The target was a surface-adhesin protein E-like domain-containing protein from Fluviicoccus, possibly a single domain of it. Its site consisted mostly of strands and loops, mixing charged and hydrophobic side chains.

Target sequence: MRILPLALLAALPLLAHAETWSPAASRDGDTWTVDTDSIKSLTVAGKTVKQVSVRAKYKEITEDLGRQYNEVQTTDIYDCAGNTSATREEKQSLSGKPVHSRTTPDDQLEYIDIFPNTASADIAKVVCGK

Starting antibody Fv: VH: EVQLVESGGGLIQPGGSLRLSCAASGFDVSYNYMSWVRQAPGKGLEWVSVIKNFGRTSYADSVKGRFTISRDNSKNTLYLQMSSLRAEDTAVYYCARNYRNSLAYWGQGTMVTVSS VL: DIQMTQSPFTLSASVGDRVTITCRASQSIGKYLNWYQQKPGKAPKLLIYAADELRSGVPSRFSGSESGTDFTLTISSLQPEDFATYYCQQYYNERFTFGQGTKVEIK

Backbone model:
Amino acid sequence: MRILPLALLAALPLLAHAETWSPAASRDGDTWTVDTDSIKSLTVAGKTVKQVSVRAKYKEITEDLGRQYNEVQTTDIYDCAGNTSATREEKQSLSGKPVHSRTTPDDQLEYIDIFPNTASADIAKVVCGK
Amino acid sequence: EVQLVESGGGLIQPGGSLRLSCAASGFDVSYNYMSWVRQAPGKGLEWVSVIKNFGRTSYADSVKGRFTISRDNSKNTLYLQMSSLRAEDTAVYYCARNYRNSLAYWGQGTMVTVSS
Amino acid sequence: DIQMTQSPFTLSASVGDRVTITCRASQSIGKYLNWYQQKPGKAPKLLIYAADELRSGVPSRFSGSESGTDFTLTISSLQPEDFATYYCQQYYNERFTFGQGTKVEIK
Repeated sequence: MRILPLALLAALPLLAHAETWSPAASRDGDTWTVDTDSIKSLTVAGKTVKQVSVRAKYKEITEDLGRQYNEVQTTDIYDCAGNTSATREEKQSLSGKPVHSRTTPDDQLEYIDIFPNTASADIAKVVCGK
Repeated sequence: EVQLVESGGGLIQPGGSLRLSCAASGFDVSYNYMSWVRQAPGKGLEWVSVIKNFGRTSYADSVKGRFTISRDNSKNTLYLQMSSLRAEDTAVYYCARNYRNSLAYWGQGTMVTVSS
Repeated sequence: DIQMTQSPFTLSASVGDRVTITCRASQSIGKYLNWYQQKPGKAPKLLIYAADELRSGVPSRFSGSESGTDFTLTISSLQPEDFATYYCQQYYNERFTFGQGTKVEIK
């Protein structure tokens, strides 16, 4: 007679991640959407910043860095007070087919200016509540 | 330390083609706005082109359709492919990194002379 | 394109003079304007960004201001090393146009 212990049913801590992809910019046939459910405040290197997931779809295929792609999904960091942004994660696709991915460590993030009249400026309005 | 070193300038005939290179160190060219700026002998600065994060580009009207800005992250290098060159393209060509609100880092330039 | 009109084209001054250089934008550009210094045979150097913010290491005798579409670079007491050509440059959009330049010469 064997008694199998009923396995501890550890409920997988599946935090269902809700996603709400909303249009944020449209310029010259290109589109950017943001996952508004992904927007969160955090501290990076002593700065209070906002993190957001962004999807870019390009009208024409981009050739850059020896690759071809027309879709980019990023995890972006917005320094709303300093009006700069950086990219933590990047995933490139060509018509749905993955091409490249990259994750940048926090101490290597390069913050760039958010120029007016750009997709980044339009995204900042959504992310920074302007 | 950020450094930018241009190369590939020279003498070329009108209608010719030339590719300029800008070797970068101290930062990743793939996440920065990078520009080409030119200066004709004895003249002022003229912005030529920018490549943005994720590879989107813009050009001055005077060069649009003739010049192509590009980059190669494996060599951390910015390029300017010039074609259908004209005498008015004669200039020192600078590459520059956009950092914060400005073109804060410049190379020393490479001379392009378009003459028959 | 946004046009940047500098004046004067040439300015003669003595060491110790207060020097003022003006740049006018063809449309409103907010504070998205930079000032550069260039010496002969050298690449330009950034002095001022965002119309009035000094770059780290730039002497405090340099200052910038704006009123509407008019932008001013001021050198409060000109030094021998300040004889150079100065350029304004807009970055309101991704087309970064420059002014024509102002050459500051020894009088």

All structures and binding effects described here came from computational prediction, not from bench experiments. Residues are numbered sequentially along each chain.

At the start, heavy-chain CDR-H1 lay against target Arg102 and Glu110, while CDR-H2 reached target Tyr69, Thr87 and Glu90. The target loop from Phe115 to Thr118 met both antibody chains. Each variant was built on the best design so far, called the parent, and compared with it.

Heavy-chain Y31Q/N53L, applied to the starting design, yielded a tighter predicted binder. Heavy-chain Tyr31 had rested on target Thr87 and Arg102 and hydrogen-bonded to Glu90 and Arg102; Gln31 gave these up and lay against target Glu110. Heavy-chain Leu53 met target Ile112 as the asparagine had, and a nonpolar side chain plausibly suited that partner better. Heavy-chain Phe54 also reached target Val72, and light-chain Glu94 reached target Phe115. Neither mutation could be credited alone, and both were carried forward.

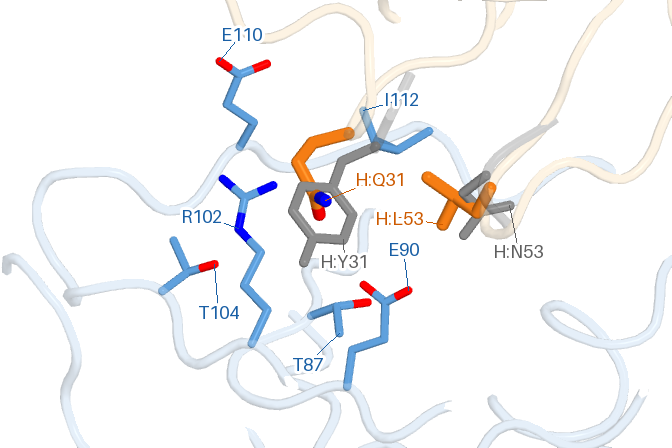
Heavy-chain Y31Q/N53L, with old side chains in gray, new ones in orange, and target Thr87, Glu90, Arg102, Thr104, Glu110 and Ile112 in blue. Here and below, any dashes link polar atoms that lie close in one sampled model; the text goes by what most predictions agree on, which may be fewer bonds.

Set against the new parent, the heavy-chain N32Y variant was predicted to bind more weakly. In CDR-H1, Asn32 had hydrogen-bonded to target Glu110, whereas the tyrosine only leaned on it, and heavy-chain Phe54 lost contact with target Val72. The carboxylate probably preferred a compact hydrogen-bond donor to a bulky ring. Asn32 stayed.

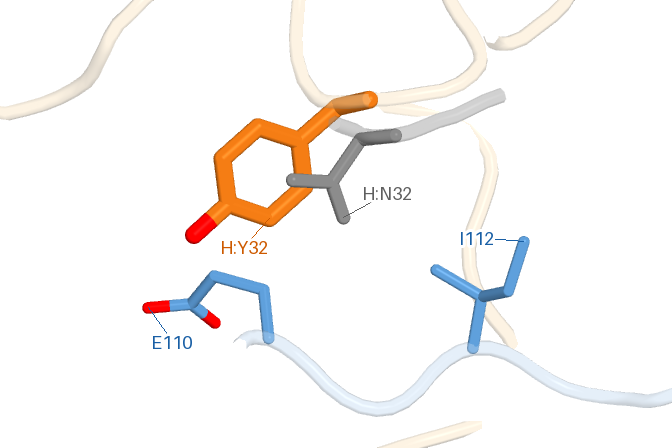
Heavy-chain N32Y beside target Glu110 and Ile112.

Light-chain Y92I, when placed in the parent, left modelled binding about where it was. Tyr92 in CDR-L3 had packed against target Asn117 and hydrogen-bonded to it, while isoleucine only grazed target Pro116 and Asn117. Heavy-chain Phe54 again slipped off target Val72. The tyrosine's contacts apparently added little overall, and the parent was kept.

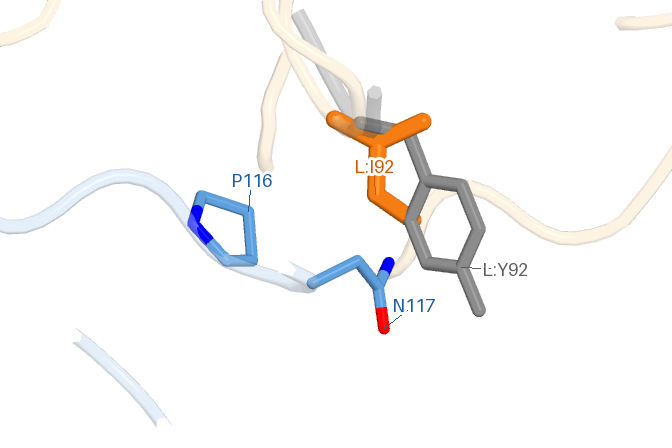
Light-chain Y92I with target Pro116 and Asn117.

Heavy-chain S102A gave a binder computed to be roughly equivalent to the parent. Neither serine nor alanine at this CDR-H3 position made a lasting contact with the target, which probably explained why the hydroxyl was dispensable. Light-chain Tyr91 lost its contact with target Phe115 at no evident cost. The mutation was not adopted.

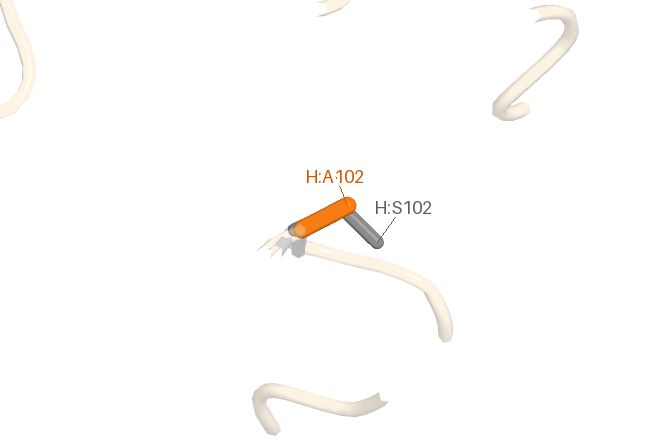
Heavy-chain S102A, with no target residue near enough to be drawn.

Compared with the parent, the light-chain Y92F variant bound more tightly in the prediction. Phenylalanine kept a ring against target Asn117, and the hydrogen bond to that residue now came from the antibody backbone. Neighbouring light-chain Tyr91 gained contact with target Pro116, while light-chain Glu94 left target Phe115. Removing the hydroxyl may have let CDR-L3 settle better along the target loop. This variant became the parent.

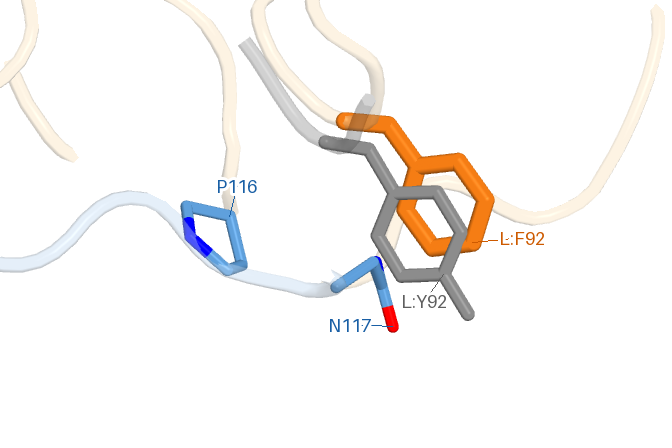
Light-chain Y92F next to target Pro116 and Asn117.

Heavy-chain D28E/G55S, introduced into that parent, shifted predicted binding sharply for the worse. Heavy-chain Asp28 had made a salt bridge with target Arg102 and a hydrogen bond from its backbone to target Glu110. Heavy-chain Gly55 had only brushed target Thr62, Asp64 and Tyr69. The variant could not be placed reliably on the target, so there were no new contacts to explain the loss. CDR-H2 may have needed glycine's small size or backbone freedom, but the two mutations were not separated. Both were dropped.

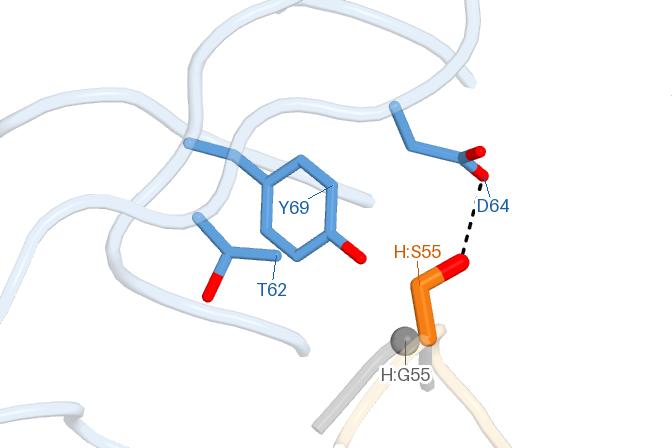
Heavy-chain G55S near target Thr62, Asp64 and Tyr69.

Heavy-chain D28N/L53P yielded a looser predicted binder. Heavy-chain Asn28 kept the backbone bond to target Glu110 and added one from its side chain, but the salt bridge to target Arg102 disappeared, as did the bond from heavy-chain Ser30 to that arginine. Heavy-chain Pro53 still touched target Ile112, and the backbone of heavy-chain Gly55 gained a bond to target Asp64. Proline may have distorted CDR-H2, though either mutation could have contributed. The parent stood.

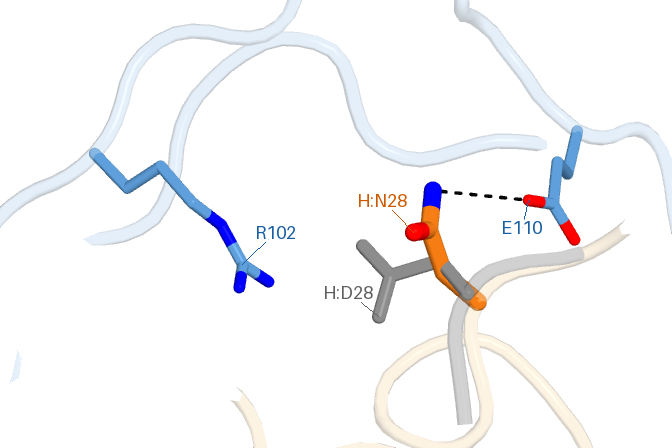
Heavy-chain D28N with target Arg102 and Glu110.

Against the parent, the heavy-chain F54H variant was expected to bind more tightly. In CDR-H2, Phe54 had rested on target Thr74, Thr87 and Glu90. Histidine lost the Thr74 contact, kept the others along with the backbone bond to target Tyr69, and hydrogen-bonded to Glu90. A ring with polar nitrogens seemed a better match for this patch of hydroxyl and carboxylate groups. Heavy-chain Gln31 also gained a bond to the backbone of target Glu110. His54 was carried forward.

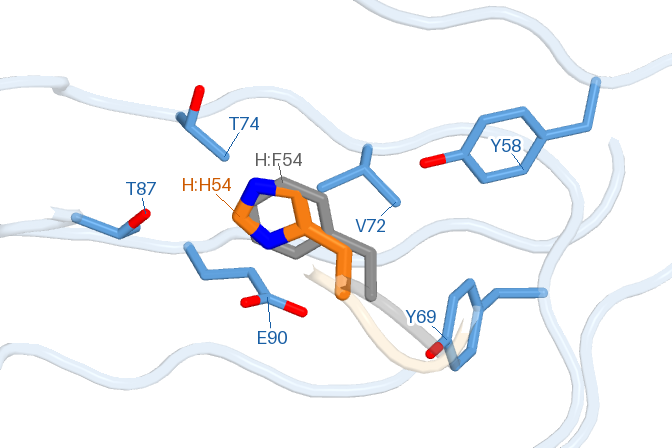
Heavy-chain F54H among target Tyr58, Tyr69, Val72, Thr74, Thr87 and Glu90.

Heavy-chain Y33A, placed in the updated parent, caused a large unfavorable shift in computed binding. The CDR-H1 tyrosine had covered target Ile112 and Phe115, and alanine held on to neither. Heavy-chain Asp28 and Gln31 also lost their hydrogen bonds with target Glu110. A new bond from heavy-chain His54 to target Thr87 and a salt bridge from heavy-chain Arg100 to target Asp113 did not compensate, suggesting that burying the hydrophobic patch mattered more. Tyr33 was retained.

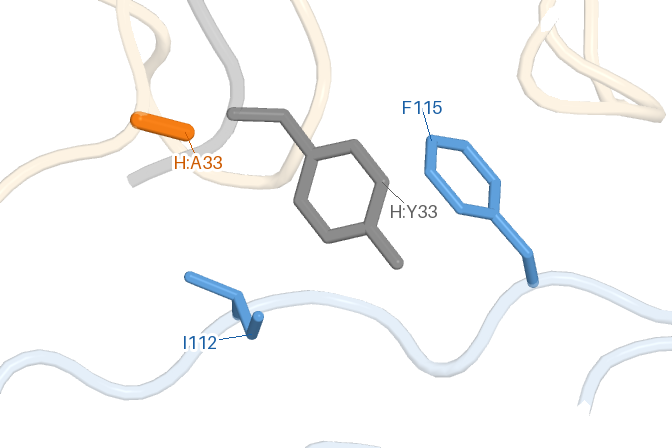
Heavy-chain Y33A facing target Ile112 and Phe115.

Heavy-chain N98Y/light-chain F92Q produced a binder modelled as tighter than the parent. In CDR-H3, Tyr98 met target Phe115 as the asparagine had, but offered it an aromatic partner. Light-chain Gln92 kept the backbone bond to target Asn117 and replaced ring packing with a side-chain hydrogen bond, a natural pairing of amides. Heavy-chain Asn101 lost its backbone bond to target Asp113. Either mutation or both could have supplied the gain, and they entered the parent together.

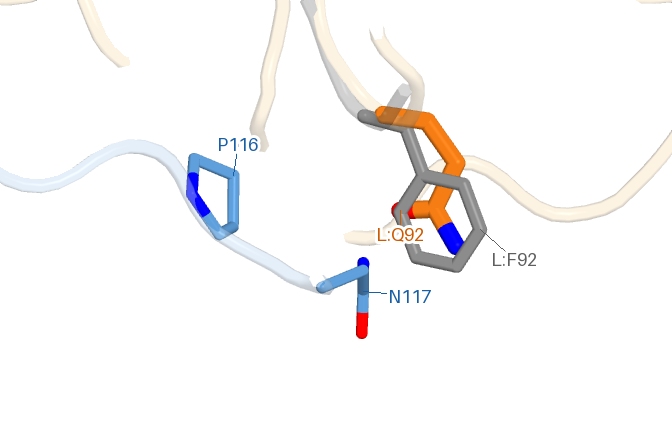
Light-chain F92Q alongside target Pro116 and Asn117.

Relative to this parent, the light-chain F96M variant had weaker predicted binding. Both side chains at this CDR-L3 position contacted target Phe115, but flexible methionine probably matched its ring less well than phenylalanine did. The surroundings rearranged too. Heavy-chain Asn101 traded its contacts with target Ile114 and Phe115 for a backbone bond to Asp113, and light-chain Tyr91 left target Pro116. The mutation was discarded.

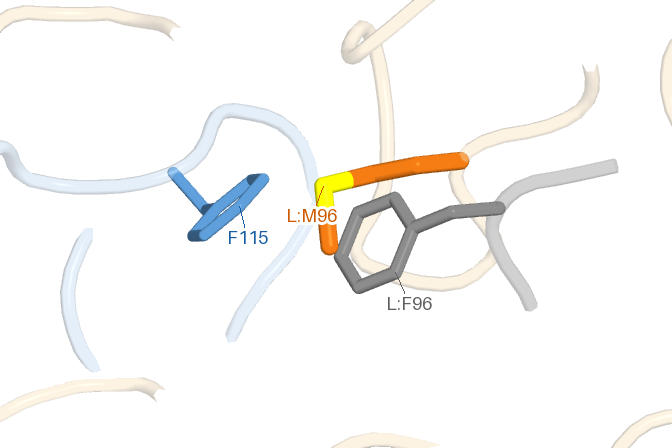
Light-chain F96M and target Phe115.

Heavy-chain L53V/light-chain Y91E, when placed in the parent, greatly weakened modelled binding. Heavy-chain Leu53 by now only skimmed target Ile112 and Ser120, and valine skimmed Ile112 alone. Light-chain Tyr91 had lain across target Phe115 and Pro116, whereas glutamate reached only Phe115. Heavy-chain Gln31 and Asn101 lost bonds to the target backbone, although heavy-chain Arg97 gained a salt bridge with target Glu110. A charge against a nonpolar ring was a likely cost, but the valine's share remained unknown. Neither mutation was kept.

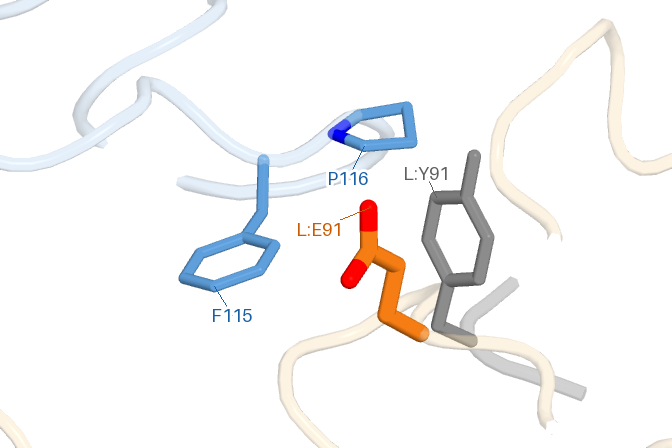
Light-chain Y91E with target Phe115 and Pro116.

Heavy-chain S30G/light-chain F96L yielded a much looser binder in the prediction. Heavy-chain Ser30 had hydrogen-bonded to target Arg102, and glycine made no persistent contact. Light-chain Leu96 scarcely reached target Phe115, where phenylalanine had packed, and heavy-chain Asn101 lost its bond to the backbone of target Ile114. The result fitted a need for a ring at light-chain position 96, though the lost serine could also have mattered. The parent was unchanged.

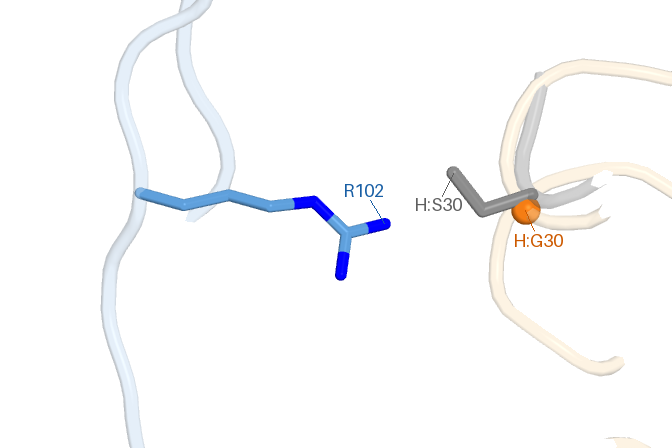
Heavy-chain S30G near target Arg102.

The heavy-chain F27W/light-chain Y32M variant and the parent were predicted to bind about equally. Either ring at heavy-chain position 27 made only glancing contact with target Glu110. In CDR-L1, methionine took over the tyrosine's packing against target Pro116, hinting that another nonpolar surface could serve there. Heavy-chain Arg100 gained a salt bridge with target Asp113, with no net benefit to the variant. The pair was not carried forward.

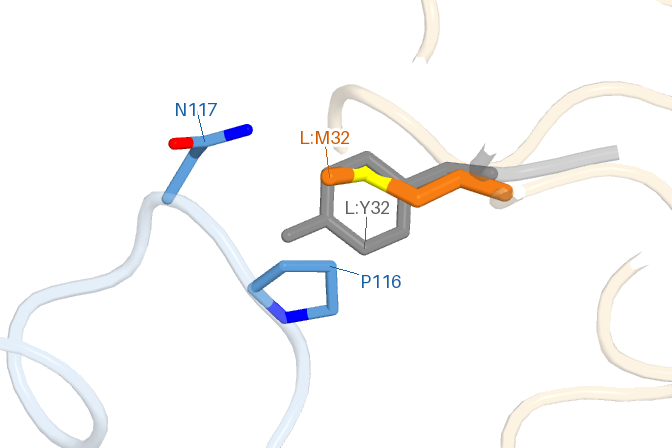
Light-chain Y32M beside target Pro116 and Asn117.

Heavy-chain D28G, introduced into the parent, left computed binding essentially unchanged. Glycine kept the backbone bond to target Glu110. It gave up the salt bridge with target Arg102 but also removed a negative charge close to Glu110, and heavy-chain Gln31 gained a hydrogen bond to that glutamate. Lost attraction and relieved repulsion may have cancelled. Asp28 remained.

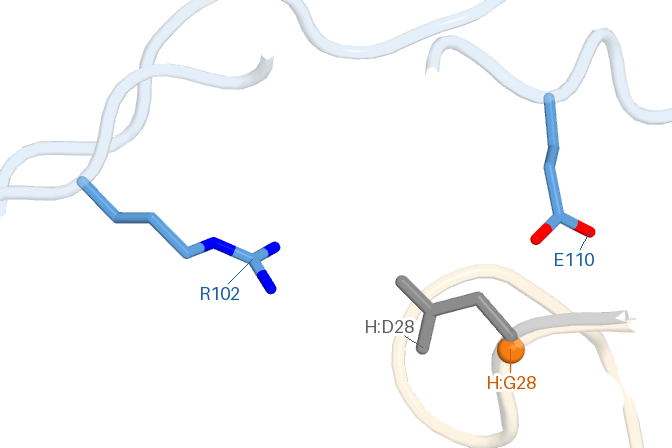
Heavy-chain D28G with target Arg102 and Glu110.

The best design overall carried heavy-chain Y31Q/N53L/F54H/N98Y and light-chain Y92Q, the latter reached by way of phenylalanine. It was predicted to bind far better than the starting Fv, with a confidently modelled interface.

Final sequence: VH: EVQLVESGGGLIQPGGSLRLSCAASGFDVSQNYMSWVRQAPGKGLEWVSVIKLHGRTSYADSVKGRFTISRDNSKNTLYLQMSSLRAEDTAVYYCARYYRNSLAYWGQGTMVTVSS VL: DIQMTQSPFTLSASVGDRVTITCRASQSIGKYLNWYQQKPGKAPKLLIYAADELRSGVPSRFSGSESGTDFTLTISSLQPEDFATYYCQQYQNERFTFGQGTKVEIK

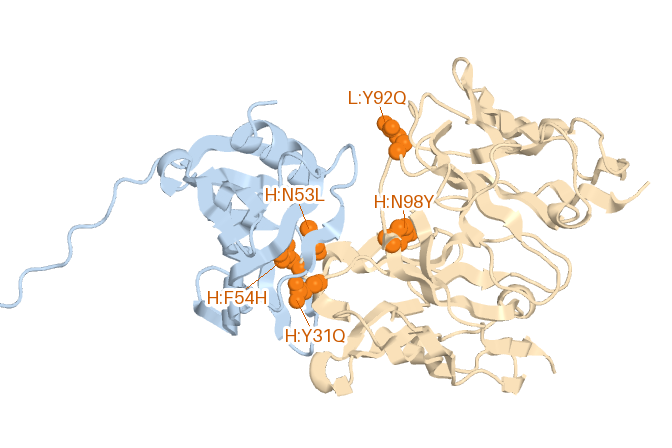
The whole final complex, with the target in pale blue, the antibody in pale orange and the side chains that differ from the start as orange spheres.

Taken together, the predictions favored aromatic cover for target Ile112, Phe115 and Pro116. Heavy-chain Tyr33 and light-chain Phe96 had the clearest support, from single mutations, while light-chain Tyr91 and heavy-chain Tyr98 were supported only by paired ones. Around that core they favored hydrogen-bonding side chains: heavy-chain His54 for target Glu90 and heavy-chain Asn32 for target Glu110. With less certainty, the same held for heavy-chain Gln31 at the backbone of target Gln108 and Glu110, heavy-chain Ser30 at target Arg102, and light-chain Gln92 at target Asn117.

The predictions disfavored removing the rings around target Phe115 or putting a bulky ring at heavy-chain position 32. Glutamate at light-chain position 91, proline or valine at heavy-chain position 53, and heavy-chain Glu28 or Ser55 also warranted caution, though each appeared only in a double mutant. Heavy-chain Gly28 and Ala102 were tolerated, as was heavy-chain Trp27 with light-chain Met32, but none improved predicted binding.